Nanobody Mutations Against an HxlR-Type Helix-Turn-Helix Protein

A lysine projects from a helix of the target, offering a binder both a positive charge and a long hydrocarbon stem. The target is an HTH hxlR-type domain-containing protein from Bacteroidales, and the binder is a 124-residue nanobody. Every structure and outcome here comes from computational prediction, not measurement.

Target sequence: MYVKKNPMDYSDCPVRIAIDVLSSSWNAWLISEISKGVVRPCDLQRSISIAPKRVLTKQLGELEKMGILEKKVYPVLPLKVEYSLTEAGKGLIPIIDQMWQWGDHYKEDYINNTKLI

Starting nanobody: QVQLVESGGGLVQAGGSLRLSCAASGRPDSLQVMGWFRRAPGKEREFVATIGLEEGGTFYTDSVKGRFTISRDHAKNTVSLQMNSLRPEDTAVYYCAADDFLSVTEDPSGYDYWGQGTRVTVSA

This is the structural model for those sequences.
């Protein structure tokens, strides 16, 4: 019988950390857009136009608190707010790219298999 | 939805003071910026002042610097504009504006929420 010696936590299954970061509605999309140079809140909202501004603001703030994003506020008029990826945030890009490719490849099957009447 | 209600307008002689207030209701916790625009007779809306509700500081148009002070009341969803040393050219309808982004710009299109306005008349 194989028995783990310690209780389950993030050190036992670090995949959960990536899942936690990416579980909010637009976090993966936000991270991807910022990696492509879409760094201002208004431009992010334009790219993710179905997302309400208030939700994007909340999720950007959460990503900043998690250490995935950095925010720069330039105190000039017009005010300039820019986000950038931290080293941890950059590490998520290959993961998000693979998740996108997998989802794009299997989306038709997924829709058909989970279709509800 | 967010609703903005201004108060405190009126008639005052040049050199006098007025204090405008703007209360946000609905879902005001999402707001990142509140501020003031004004529209003088025959003109377009002009930026006056903004305050970042969590960060971002305060900004003023040049013509009001040193005379107007924007501040938050104890609740973060209420702001005031203290207007001192008023001049006849300050005569306008003053509008409260707000946004869910920390959007500080002289362009009115940068703000999604607007009040109905309060009239300020400064007599010579």
């Amino acid at each position: 019988m194989y028995v783990k010696k310690n209780p389950m936590d993030y050190s036992d299954c670090p995949v959960r950390i990536a899942i936690d970061v990416l579980s909010s509605s637009w976090n993966a999309w936000l991270i991807s857009e910022i990696s492509k140079g879409v760094v201002r809140p208004c431009d992010l909202q334009r790219s993710i136009s179905i997302a309400p501004k208030r939700v994007l603001t909340k999720q950007l703030g959460e990503l900043e608190k998690m250490g995935i994003l950095e925010k720069k506020v330039y105190p000039v008029l017009p005010l300039k707010v820019e986000y950038s990826l931290t080293e941890a945030g950059k590490g998520l890009i290959p993961i998000i790219d693979q998740m996108w490719q997998w989802g794009d490849h299997y989306k038709e099957d997924y829709i058909n298999n989970t279709k509800l009447i | 939805q967010v609703q903005l209600v201004e108060s405190g307008g009126g008639l005052v002689q040049a050199g006098g003071s007025l204090r405008l207030s703007c209360a946000a209701s609905g879902r005001p916790d999402s707001l990142q910026v509140m501020g003031w625009f004004r529209r003088a007779p025959g003109k377009e809306r002009e930026f006056v002042a903004t305050i970042g509700l969590e960060e971002g500081g305060t900004f003023y148009t040049d013509s009001v610097k040193g005379r107007f002070t924007i501040s938050r009341d104890h609740a973060k969803n209420t702001v005031s504009l203290q207007m001192n040393s008023l001049r006849p050219e300050d005569t306008a309808v003053y509008y409260c504006a707000a946004d869910d982004f920390l959007s500080v710009t002289e362009d009115p299109s940068g703000y999604d929420y607007w009040g109905q306005g309060t009239r300020v008349t400064v007599s010579a």

Numbering runs sequentially along each chain and follows no antibody scheme. The lysine is target Lys53, and the site extends from its helical surroundings across strands to a nonpolar loop, Pro75 to Leu79. All mutations are in the binder, and the starting design is the first running best.

Problem: How does Leu102Pro, in CDR3, compare with the starting design?

Solution: It comes out far behind in the prediction. Leu102 rests against target Val73, Leu79 and Val81, whereas the mutant cannot be placed reliably on the target. Proline shortens the side chain and constrains the backbone, and either could spoil the fit.

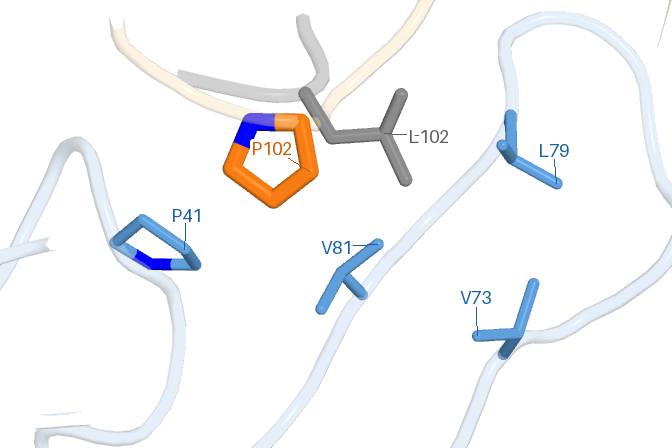
Leu102Pro beside target Val73, Leu79 and Val81, with the old side chain gray, the new one orange and target residues blue. In every panel, a dashed line is a polar contact in that particular model; only those that persist from model to model count as bonds in the text.

Problem: What does Phe101Ser/Val104Trp, also in CDR3, do?

Solution: The modelled interface deteriorates sharply, leaving no dependable binding arrangement. Phe101 had covered target Pro41, Cys42, Gln45 and Lys53. Val104 had met target Leu77 and Leu79, with a hydrogen bond between its backbone and that of Leu79. Lost nonpolar surface at 101, added bulk at 104, or both may be responsible.

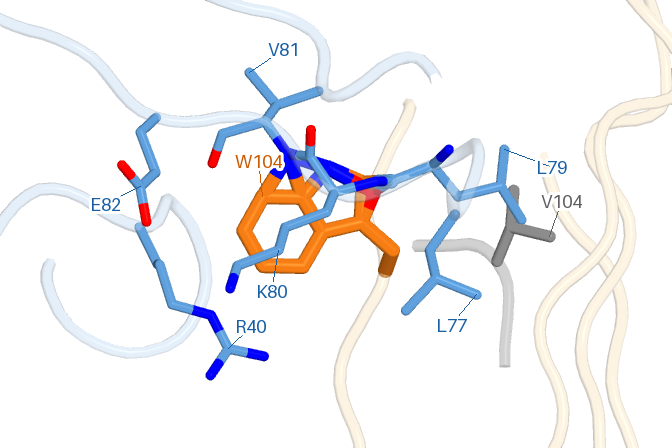
Val104Trp with target Leu77, Leu79 and Val81.

Problem: How does Asp100Tyr, in CDR3, fare?

Solution: It is predicted to bind more tightly and becomes the running best. Like aspartate, tyrosine lies against target Lys53 and Arg54 and makes a backbone hydrogen bond to target Thr57. Its ring may cover the long basic side chains better, outweighing the contacts that binder Ser30 and Phe59 lose with target Arg54 and Pro75, respectively.

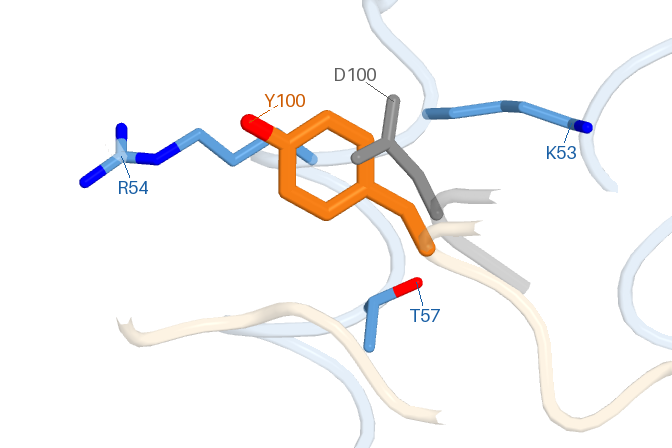
Asp100Tyr with target Lys53, Arg54 and Thr57.

Problem: What follows from Tyr100Glu at the same position?

Solution: This mutant falls behind in the prediction, so Tyr100 stays. Glutamate keeps the same partners, and binder Ser30 and Phe59 even regain their lost contacts. With both acids trailing tyrosine, a broad surface seems more useful here than a negative charge, despite the positive neighbours.

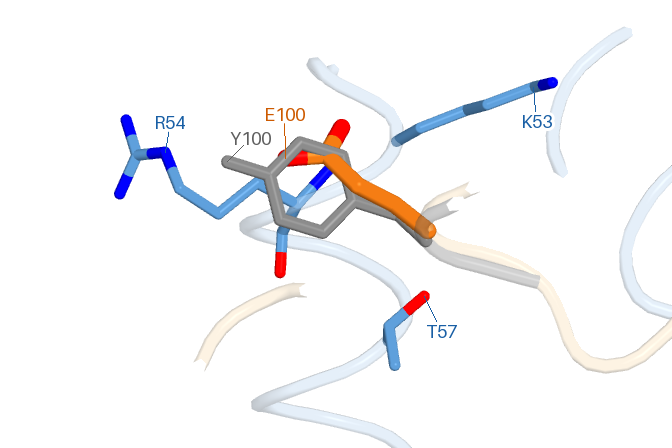
Tyr100Glu with target Lys53, Arg54 and Thr57.

Problem: Where does the CDR3 pair Tyr100Asp/Phe101Asp rank?

Solution: It lands far behind in the prediction, with no trustworthy placement on the target. The starting design tolerates Asp100, which points to Asp101 as the main difficulty. A charged group is probably costly to bury beside target Pro41 and Cys42.

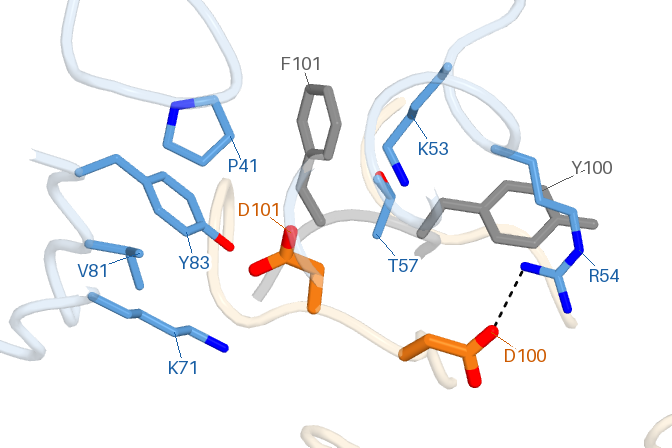
Tyr100Asp/Phe101Asp with target Pro41, Lys53, Arg54 and Thr57.

Problem: What is the effect of Gly52Leu/Phe101Thr, in CDR2 and CDR3?

Solution: The modelled interface improves, and both mutations are carried forward. Leu52 reaches target Leu79, where glycine had no lasting contact. Thr101 keeps target Pro41 and Cys42 but gives up Gln45 and Lys53. Meanwhile binder Phe59 trades target Leu77 for Pro75, and binder Leu102 gains target Lys71. The new leucine pairing may offset the smaller residue at 101, though neither mutation is tested alone.

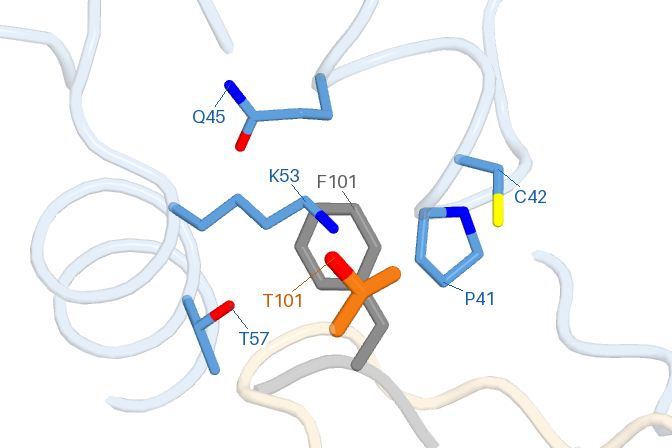
Phe101Thr with target Pro41, Cys42, Gln45 and Lys53.

Problem: How does Phe59Leu/Thr105Met, again in CDR2 and CDR3, compare?

Solution: Much weaker binding is predicted, and no convincing complex forms. Phe59 had lain against target Pro75 and Leu79, while Thr105 only grazed target Leu77 and Pro78. Removing the ring may uncover this nonpolar loop, or methionine may crowd it.

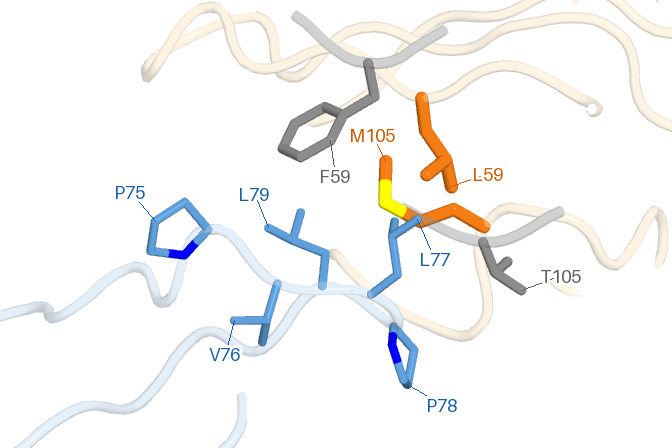
Phe59Leu/Thr105Met with the target loop from Pro75 to Leu79.

Problem: What happens with Arg27Lys/Ser103Thr, in CDR1 and CDR3?

Solution: The prediction is essentially level, and the running best stays. Lysine, like arginine, touches target Arg54 and holds a positive charge near it. Ser103 brushes target Cys42 and Leu79, and threonine only Leu79. Both swaps largely preserve the local chemistry.

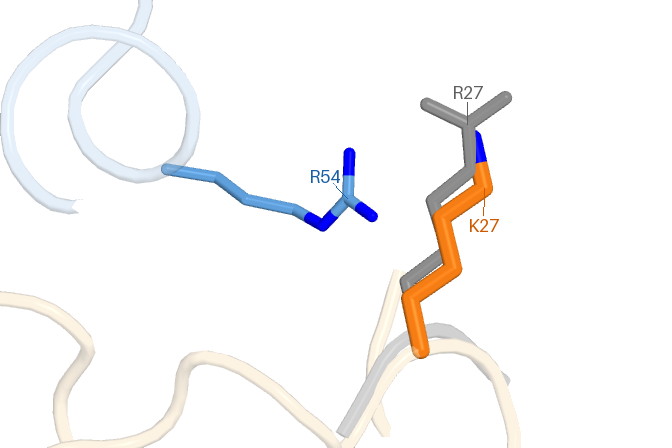
Arg27Lys beside target Arg54.

Problem: How does Gly57Tyr/Thr101Leu, in CDR2 and CDR3, perform?

Solution: It comes out ahead in the prediction and is the new running best. Binder Tyr57 covers target Val73 and Pro75, which glycine did not steadily reach. Leu101 keeps target Pro41 and Cys42 and recovers Gln45 and Lys53. Both plausibly bury more nonpolar surface, but their shares cannot be separated.

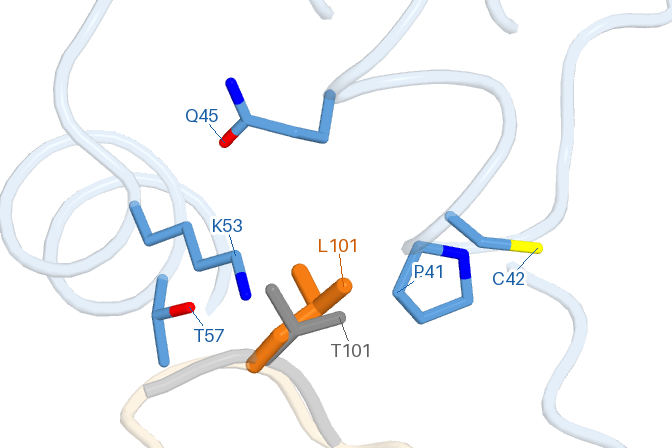
Thr101Leu with target Pro41, Cys42, Gln45 and Lys53.

Problem: What does Glu54Ala, in the binder's CDR2, change?

Solution: The modelled interface deteriorates. Glutamate only skims target Lys71, and alanine has no consistent partner. Other contacts rearrange, with binder Phe47, Phe59 and Leu101 losing target Leu77, Leu79 and Cys42, respectively, while new ones form nearby. The acid may help through longer-range attraction to the lysine.

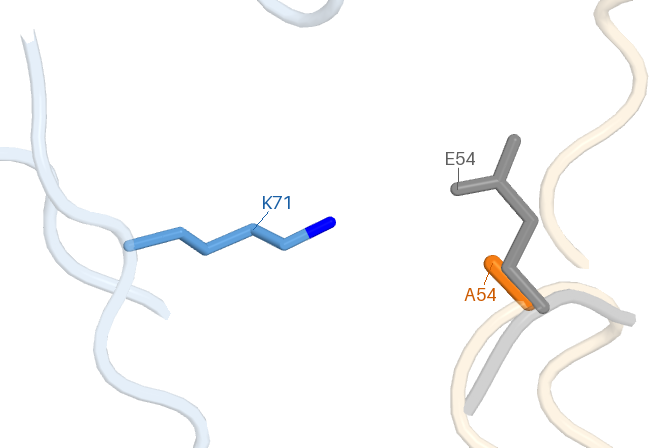
Glu54Ala beside target Lys71.

Problem: Where does Gln32Asn, in CDR1, stand?

Solution: It is predicted to bind more weakly. Glutamine sits against target Thr57, which asparagine scarcely reaches, and binder Asp112 loses its close fit with target Lys53. The amide is retained on a chain one carbon shorter, so length appears to matter.

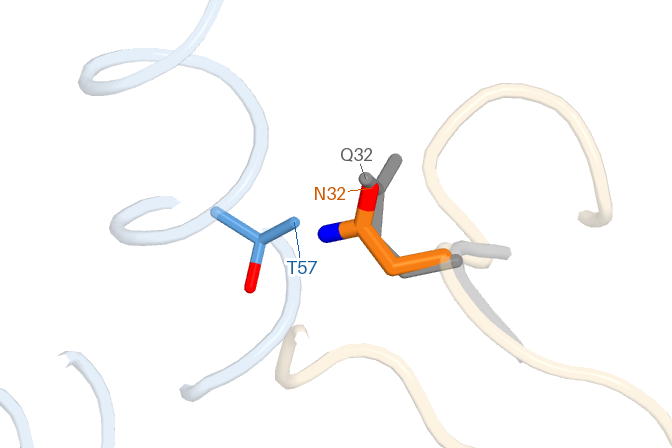
Gln32Asn beside target Thr57.

Problem: What results from Leu52Glu/Val104Trp, in CDR2 and CDR3?

Solution: The mutant falls far behind in the prediction. Glu52 still meets target Leu79, but brings a charge to a nonpolar partner. Trp104 merely grazes target Pro78, losing valine's leucine contacts and backbone hydrogen bond. The salt bridge from binder Glu55 to target Lys71 also goes. Either mutation could contribute.

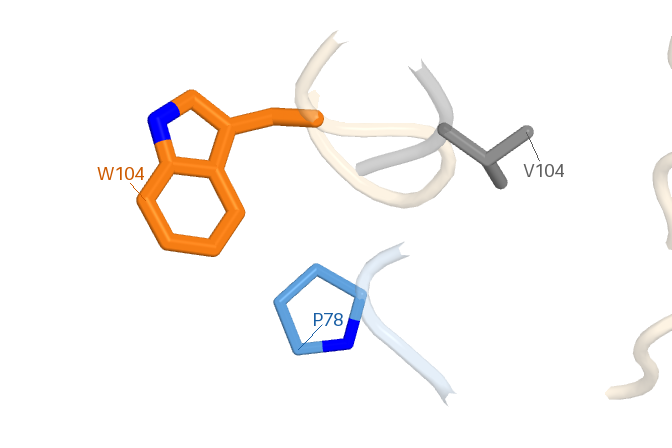
Val104Trp near target Pro78, with the old binder laid onto the new pose.

Problem: How does Asp112Glu, in CDR3, fare?

Solution: Predicted binding weakens. Glutamate preserves the salt bridge to target Lys53 but no longer nestles against that residue, and contacts shift along the target's strands and loop. Since the charge is unchanged, the shorter acid probably has the more suitable geometry.

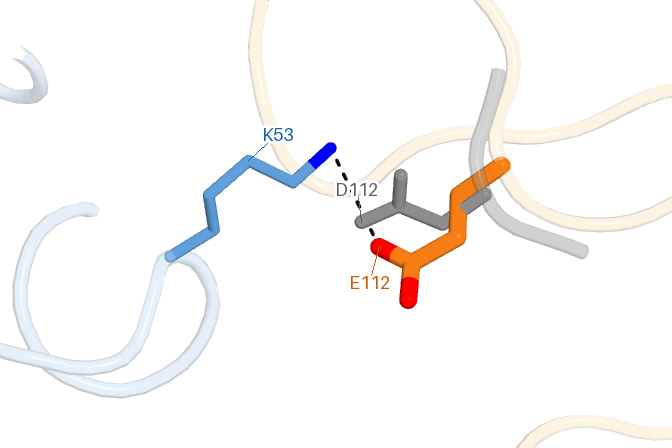
Asp112Glu beside target Lys53.

Problem: What is the outcome of Asp99Trp/Glu106Trp, both in CDR3?

Solution: The modelled interface deteriorates greatly. Trp99 forfeits aspartate's salt bridge to target Lys53 and finds no stable partner. Trp106 keeps target Leu77 and adds Pro78, but binder Leu102 and Asp112 lose their snug contacts with target Leu79 and Lys53, respectively. The missing salt bridge is a likely cause, though it is not isolated.

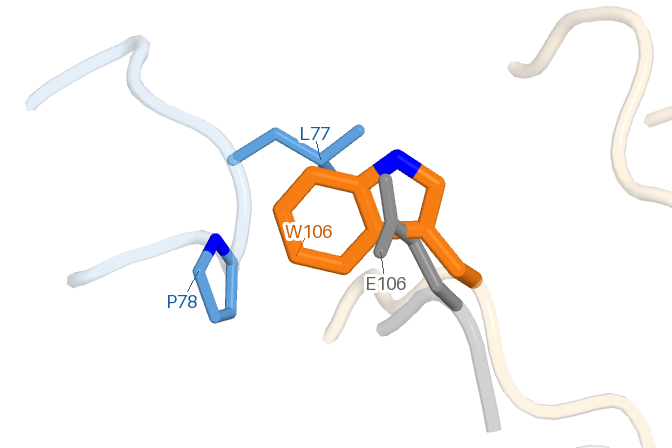
Glu106Trp with target Leu77 and Pro78.

Problem: How does the CDR3 pair Tyr100Asn/Val104Trp compare?

Solution: It is predicted to bind far more weakly. Asn100 keeps tyrosine's partners but offers them less surface. Trp104 still touches target Leu77 and Leu79, yet the backbone hydrogen bond is gone. Every mutant carrying Trp104 does poorly, suggesting that its bulk disturbs the backbone pairing, although a second mutation always accompanies it.

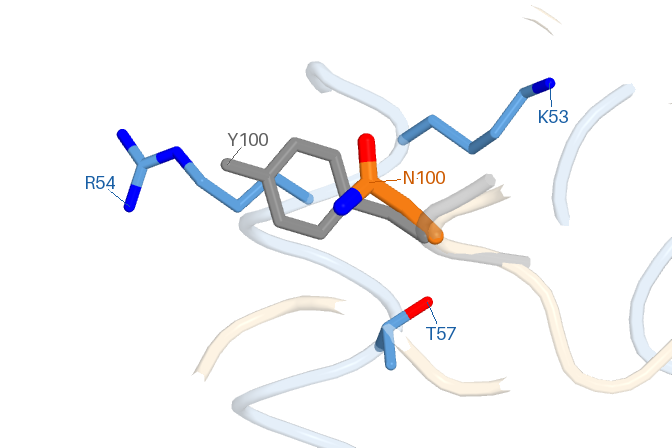
Tyr100Asn with target Lys53, Arg54 and Thr57.

Problem: What happens with Tyr100Glu/Leu101Trp, at adjacent CDR3 positions?

Solution: This mutant comes out far behind in the prediction. Glu100 retains target Arg54 and Thr57 but loses Lys53, while Trp101 exchanges target Cys42 for Leu56. Binder Asp112 also loosens against target Lys53. Tyr100Glu alone cost less in an earlier background, so tryptophan may add a penalty of its own.

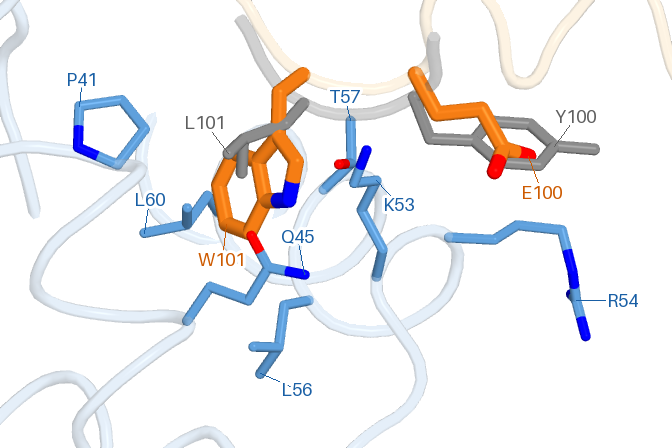
Tyr100Glu/Leu101Trp with target Pro41, Gln45, Lys53, Arg54 and Leu56.

Problem: What does Leu102Ile, in CDR3, do?

Solution: The modelled interface deteriorates. Isoleucine keeps target Leu79 and Val81 but loses Lys71. Nearby, binder Val104 loses target Leu77 and Leu79, including the backbone hydrogen bond. Branching closer to the backbone may displace this stretch of CDR3.

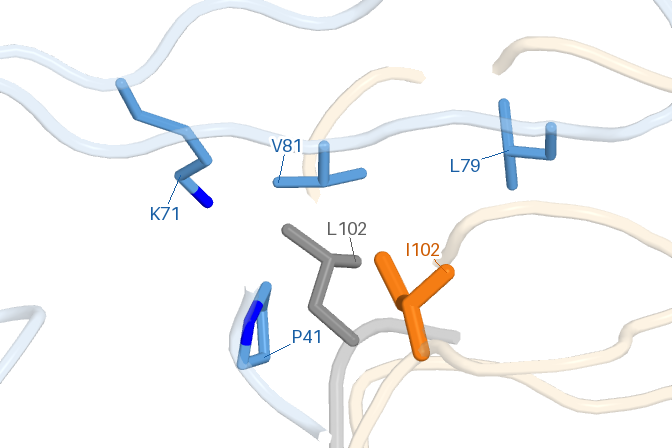
Leu102Ile with target Lys71, Leu79 and Val81.

The overall best is the mutant produced by Gly57Tyr/Thr101Leu. Relative to the start it carries Gly52Leu/Gly57Tyr/Asp100Tyr/Phe101Leu, and it comes out far ahead in the prediction, with a confidently modelled interface.

Final nanobody: QVQLVESGGGLVQAGGSLRLSCAASGRPDSLQVMGWFRRAPGKEREFVATILLEEGYTFYTDSVKGRFTISRDHAKNTVSLQMNSLRPEDTAVYYCAADYLLSVTEDPSGYDYWGQGTRVTVSA

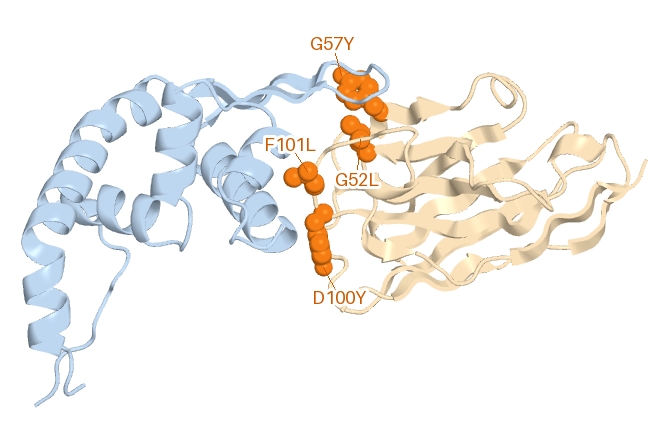
The whole final complex, with the target pale blue, the binder pale orange and side chains that differ from the start as orange spheres.

Around target Lys53 and Arg54, the predictions favor short acids at binder positions 99 and 112 for salt bridges, with tyrosine at 100. Binder position 101 suits an uncharged, moderately sized residue such as leucine against target Pro41 and Cys42, and binder Gln32 has the length to reach target Thr57.

Along the target's strands and loop, they favor nonpolar cover from binder Leu52, Tyr57, Phe59, Leu102 and Val104, with the backbone of Val104 bonded to target Leu79 and binder Glu54 and Glu55 near target Lys71. Several of these preferences rest only on paired mutations or modelled contacts. The predictions argue against acids at binder positions 100 and 101, proline or isoleucine at 102, alanine at 54, a shorter amide at 32 and a longer acid at 112, and, less certainly, against tryptophan at 99, 101 or 104.